Engineer: The target is thioredoxin from Streptomyces clavuligerus: MAGVLKNVTDDTFEADVLKSEKPVLVDFWAEWCGPCRQIAPSLEAITEHGGQIEIVKLNIDQNPATAAKYGVMSIPTLNVYQGGEVVKTIVGAKPKAALLRPGPVPR

The starting design is a 75-residue minibinder: SAEVLRRRAEKLRRLEELAEQSPDAELNLQVFMIFRDFFLEQERRNGATEEDEREMLKVMEALVEVFEEMVAADQ

Predicted starting complex, target first:
Amino acid sequence: MAGVLKNVTDDTFEADVLKSEKPVLVDFWAEWCGPCRQIAPSLEAITEHGGQIEIVKLNIDQNPATAAKYGVMSIPTLNVYQGGEVVKTIVGAKPKAALLRPGPVPR
Amino acid sequence: SAEVLRRRAEKLRRLEELAEQSPDAELNLQVFMIFRDFFLEQERRNGATEEDEREMLKVMEALVEVFEEMVAADQ
Repeated sequence: MAGVLKNVTDDTFEADVLKSEKPVLVDFWAEWCGPCRQIAPSLEAITEHGGQIEIVKLNIDQNPATAAKYGVMSIPTLNVYQGGEVVKTIVGAKPKAALLRPGPVPR
Repeated sequence: SAEVLRRRAEKLRRLEELAEQSPDAELNLQVFMIFRDFFLEQERRNGATEEDEREMLKVMEALVEVFEEMVAADQ
């Protein structure tokens, strides 16, 4: 409901991402991730006009198996899948260590 | 089309300028560059139709507006 972007899950990842005939950009996100919300308008704009790549979202709190399988250490992480393989990765602002430790470090 | 390519170059420069003014816009420029890389690869392999060229320009136009809002929020 919240966006134009399709949600994928641990159960649907193979069919929707790995076996897709088009390249698929997967946005790994979580509710607590502020920067994840900041990229949504750009992903939506690209999805509206860019039919050459499919963009989907995966909530890492609800789908930890896939996040673990692909070594997602911080979010947002954007993996591009083509032919069942990751061909490109962009890692966002928050490293995984900050996700697991109290006491933020400003900088 | 030479005019469409010129317009795309102009919009890219604008996006880059805005990205220098906001960390949120900078992150979103990285996202756009993923999309752009795949678009350019597709153009190289298969050629681009006039519709494909206009599609990329429309994405860039929409993103300029998004980035301008991010910069305004940071000011």

Where do they meet?

Analyst: Binder helices 2 and 3 cover a hydrophobic patch between the target's helical residues I39, L43 and I46 and its strand residues L25, L78, V80 and I90. Target Q38, S42, K88 and the loop from G50 to I53 border it. All the structures are computed, as is each verdict on whether a replacement strengthens, weakens or maintains binding; nothing is measured.

Engineer: Each step modifies the best binder so far, the parent sequence. What does V31→N in helix 2 do?

Analyst: Predicted affinity falls sharply, so valine stays. V31 rests against target L78, while the variant has no reliable placement from which to read contacts. Burying a polar amide among hydrocarbon side chains is probably costly.

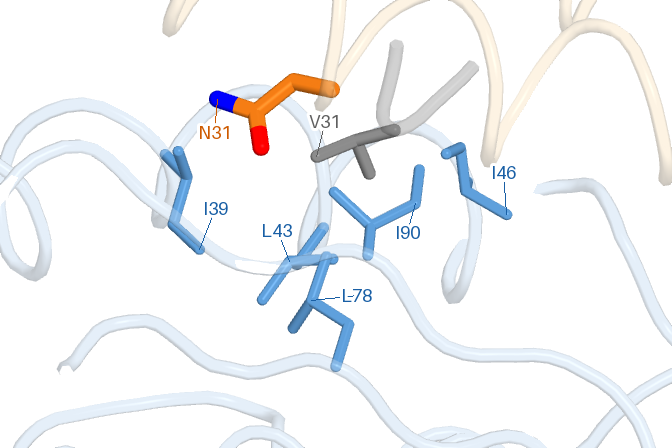
V31→N, with the variant laid onto the earlier pose, shows the old side chain in gray, the new in orange, and target I39, L43, I46, L78 and I90 in blue. The close-ups each come from a single predicted structure, whose polar contacts are dashed; only those that persist from model to model count as bonds in the text.

Engineer: What about L27→F with L29→F, on the same helix?

Analyst: Computed binding is about the same, and neither is kept. L27 touches target I39, and F27 also reaches P76, V91 and G92, while binder V31 picks up target I39. Position 29 has no lasting contact with either side chain. The extra contacts bring no evident benefit.

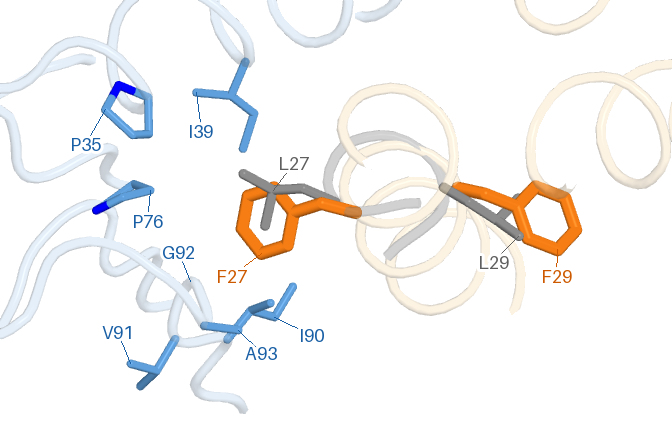
L27→F and L29→F are shown with target I39, P76, V91 and G92.

Engineer: And F35→Y, also in helix 2?

Analyst: Predicted affinity rises, and Y35 enters the parent sequence. Tyrosine preserves the ring's contacts with target I46, G50 and I53 and adds Q52. Its hydroxyl may suit this boundary between the hydrophobic patch and the more polar loop.

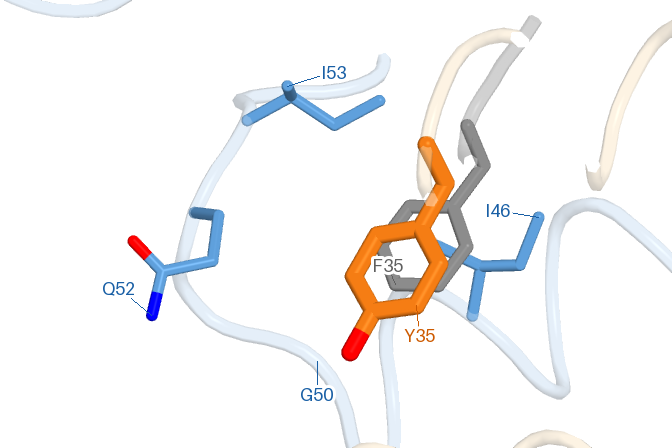
F35→Y is shown with target I46, G50, Q52 and I53.

Engineer: How does D52→S in helix 3 fare?

Analyst: It is roughly level by the score, so aspartate remains. D52 only grazes target Q52, and serine makes no consistent contact. Binder L27 also loses target G92, and binder E55 loses H49, at no apparent cost.

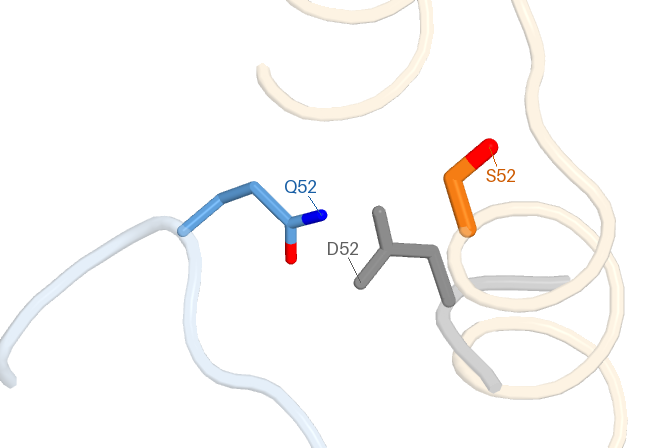
D52→S appears beside target Q52.

Engineer: What happens with I34→V in helix 2?

Analyst: Computed binding holds steady, and the parent sequence stands. Isoleucine lies against target L25, V80, K88 and I90 on the strands. The shorter valine retains all but L25, suggesting that contact is dispensable.

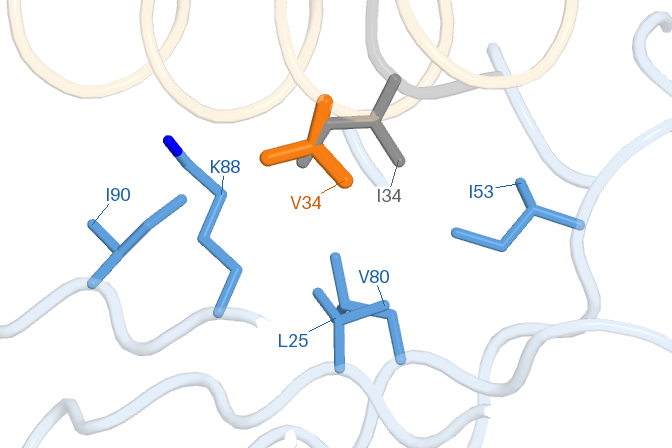
I34→V is shown with target L25, V80, K88 and I90.

Engineer: And I34→L?

Analyst: This replacement is superior by the score and is carried forward. Like valine, leucine keeps target V80, K88 and I90 and gives up L25, so that list doesn't explain the gain. Elsewhere, binder V31 gains target I39 and L43, and binder D52 hydrogen-bonds to target Q52, while binder Y35 and E55 lose G50 and H49, respectively. Leucine branches farther from the backbone than isoleucine or valine, which may let the helix settle better.

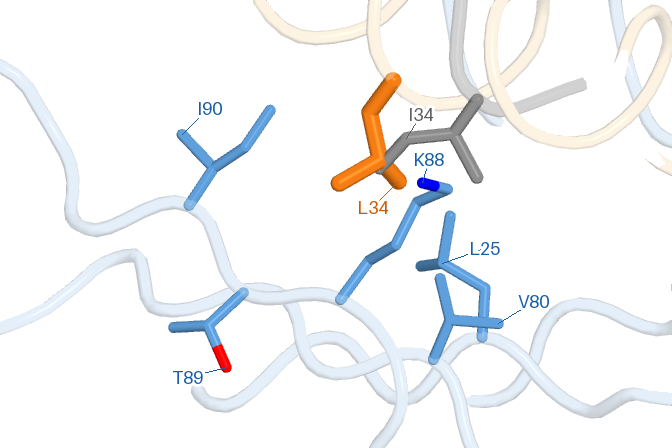
I34→L is shown with target L25, V80, K88 and I90.

Engineer: What comes of pairing N28→L with F38→H in helix 2?

Analyst: Computed binding goes down steeply, and both are discarded. In the parent sequence, N28 hydrogen-bonds to target S42 and the backbone of target Q38, while F38 sits against target P23, I53, V80 and Q82. The variant cannot be placed with confidence. Leucine's side chain cannot form those bonds, and histidine brings polarity to a largely hydrophobic spot, so either or both could be responsible.

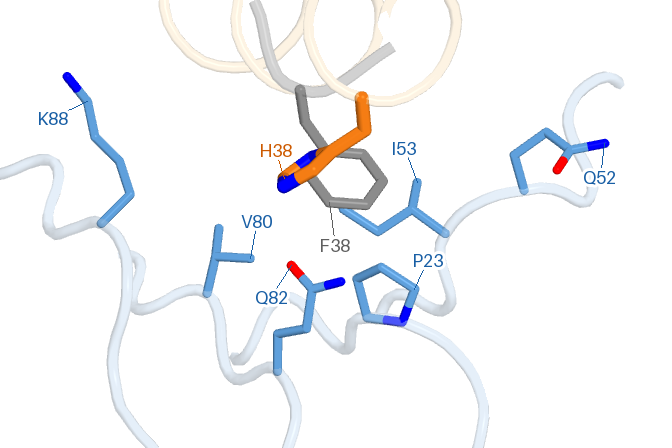
F38→H is shown with target P23, I53, V80 and Q82.

Engineer: How about E55→W in helix 3?

Analyst: It is inferior by the score, so E55 stays. Glutamate lies along target G50 and G51 and hydrogen-bonds to the backbone of G51 and Q52. Tryptophan spreads across target H49 through Q52 without those bonds. Broader coverage apparently cannot replace polar pairing with this loop.

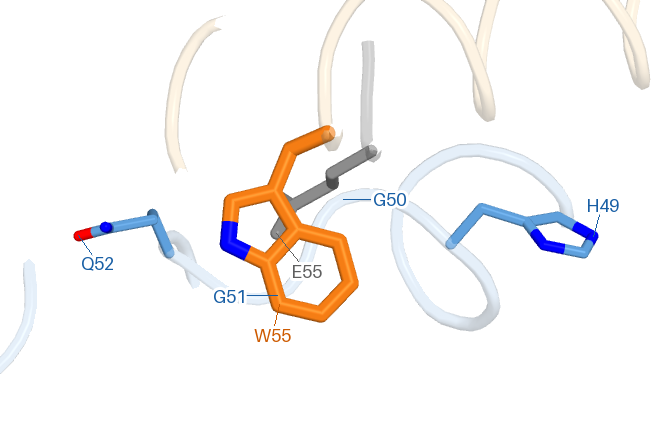
E55→W is shown with target H49, G50, G51 and Q52.

Engineer: What does D24→A do, at the start of helix 2?

Analyst: Predicted affinity is essentially unchanged, and aspartate is retained. Both side chains merely brush target Q38, so there seems little to lose.

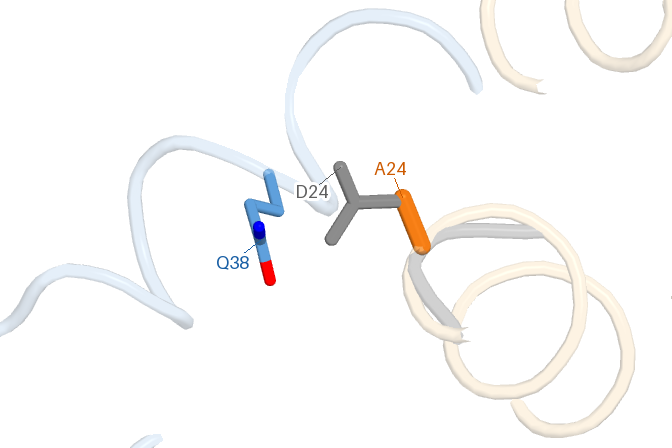
D24→A appears beside target Q38, with the old binder laid onto the new pose.

Engineer: And D52→S together with K58→R, in helix 3?

Analyst: Computed binding goes up, and both join the parent sequence. S52 only skims target Q52, where aspartate made a hydrogen bond, and R58 touches target H49 more lightly than lysine did. Binder A62 gains contact with H49, but these shifts don't readily explain the result. Serine alone was neutral in an earlier parent sequence and arginine is untested alone, so the credit belongs to the pair.

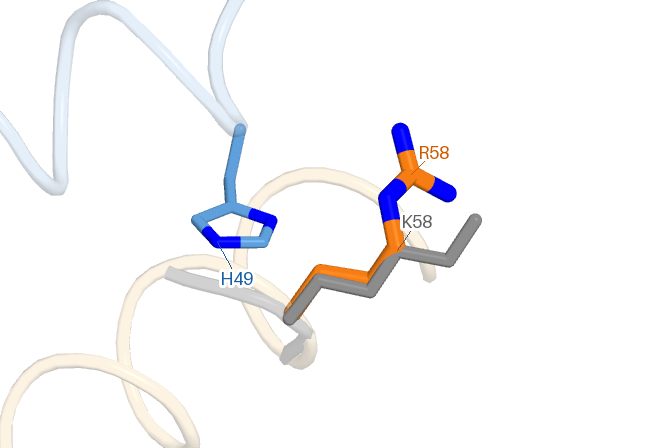
K58→R appears beside target H49.

Engineer: What about Q42→L in helix 2?

Analyst: The two are about equal by the score, and glutamine stays. Its hydrogen bond to target Q82 gives way to leucine's nonpolar contacts with P23 and I53, and binder F39 also reaches I53. The gains and the loss may cancel.

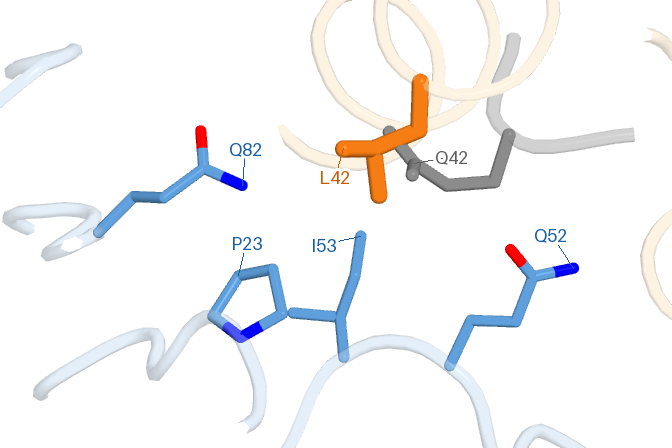
Q42→L is shown with target P23, Q52, I53 and Q82.

Engineer: How does D24→A fare in the current parent sequence?

Analyst: Again, computed binding hardly moves, and D24 remains. Here aspartate does rest against target Q38, while alanine scarcely reaches it, suggesting that this contact contributes little.

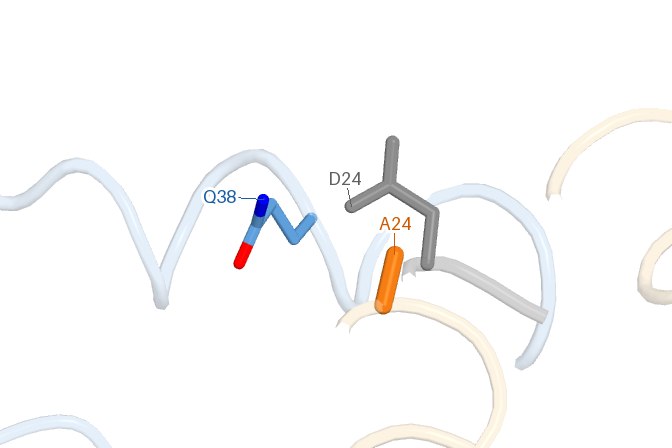
D24→A is shown with target Q38.

Engineer: And F39→T in helix 2?

Analyst: Predicted affinity stays about where it was, so the parent sequence is unchanged. Phenylalanine leans on target Q52, whereas threonine makes only glancing contact, and binder E55 loses its bond to the Q52 backbone. Neither the ring nor that particular bond appears essential.

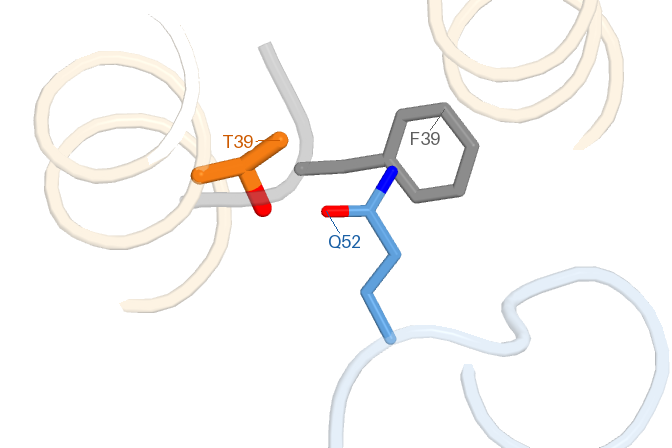
F39→T appears beside target Q52.

Engineer: What does Y35→M do?

Analyst: It is far inferior by the score, and tyrosine is kept. Y35 lies against target I46 and I53; methionine keeps I46 but trades I53 for L25. Binder F39 gains target I53, while binder V31 loses L43. Since phenylalanine also serves here, though less well than tyrosine, a flat, rigid ring probably fills this space better than a flexible chain.

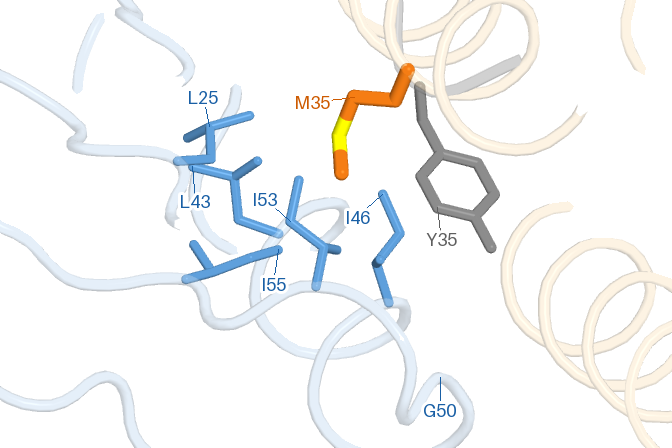
Y35→M is shown with target L25, L43, I46 and I53.

Engineer: What about V31→W?

Analyst: Predicted affinity falls, leaving valine in place. V31 nestles among target I39, L43 and L78. Tryptophan keeps I39 and L78 but loses L43, extending to P76, I90, G92 and A93. Binder F38 also loses target Q82, while binder F39 gains I53. Together with the asparagine result, this suggests a pocket suited to something both small and nonpolar.

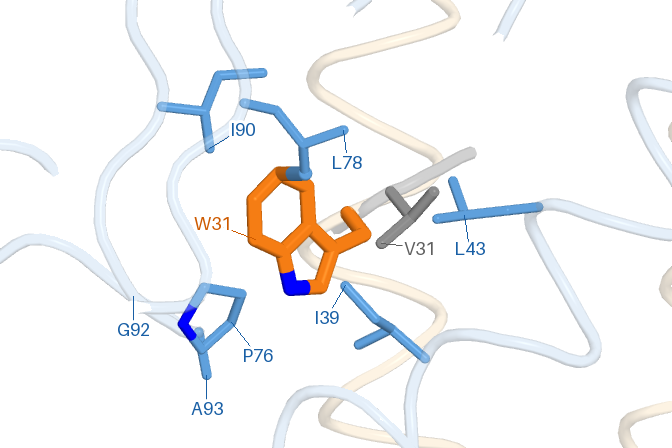
V31→W is shown with target I39, L43, P76, L78 and I90.

Engineer: And F38→V?

Analyst: Computed binding goes up, and V38 joins the parent sequence. Valine keeps phenylalanine's contacts with target P23, I53, V80 and K88 but drops Q82 and V87. Binder F39 gains target I53 and binder Q42 gains P23, while binder L27 loses P35. A compact hydrophobic residue may let this end of helix 2 sit closer.

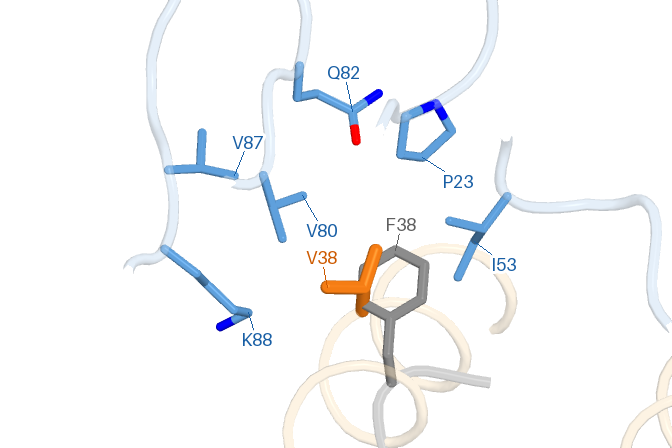
F38→V is shown with target P23, I53, V80, Q82, V87 and K88.

Engineer: How does Q30→M in helix 2 fare?

Analyst: It is about even by the score and is not adopted. Glutamine hardly reaches target I90, whereas methionine meets A93 and K94. Those contacts lie outside the central patch and seem to add little.

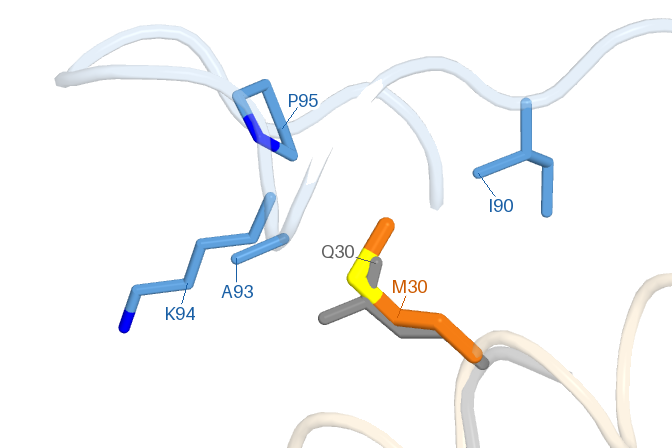
Q30→M is shown with target I90, A93, K94 and P95.

Engineer: Which design is best overall?

Analyst: The one carrying I34→L, F35→Y, F38→V, D52→S and K58→R: SAEVLRRRAEKLRRLEELAEQSPDAELNLQVFMLYRDVFLEQERRNGATEESEREMLRVMEALVEVFEEMVAADQ

Its predicted affinity is far above that of the start, and its interface is modelled with confidence.

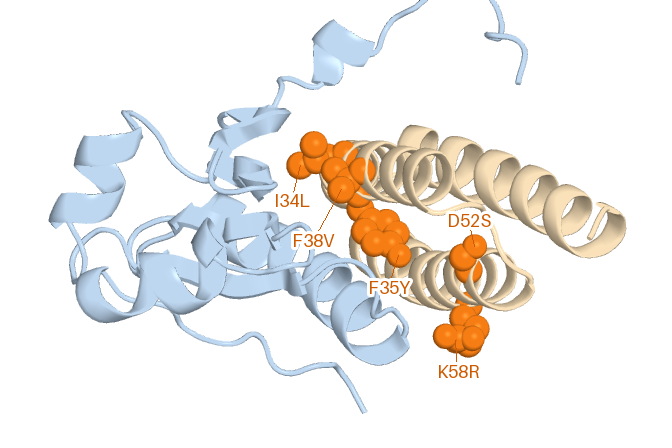
The final complex has the target in pale blue, the binder in pale orange, and side chains that differ from the start as orange spheres.

Engineer: What does this target want from a binder?

Analyst: The predictions favor a closely fitted hydrophobic face on helix 2. That means a small nonpolar residue at 31 against target I39, L43 and L78, leucine at 34 over the strands, an aromatic ring at 35, preferably tyrosine, against target I46 and I53, and compact valine at 38 near target P23 and V80.

Around that face, they favor polar partners: binder E55 for the backbone of target G51 and Q52, and probably binder N28 for target Q38 and S42, although N28 is never changed alone. Binder S52 and R58 are favored as a pair, with arginine bonding to the backbone of target H49 in the final model. Binder positions 24, 27, 29, 30, 39 and 42 tolerate the replacements tried.

The predictions argue against a polar or bulky residue at 31, methionine at 35, tryptophan at 55, and leucine at 28 combined with histidine at 38. On this surface, they reward a side chain's fit more than its reach.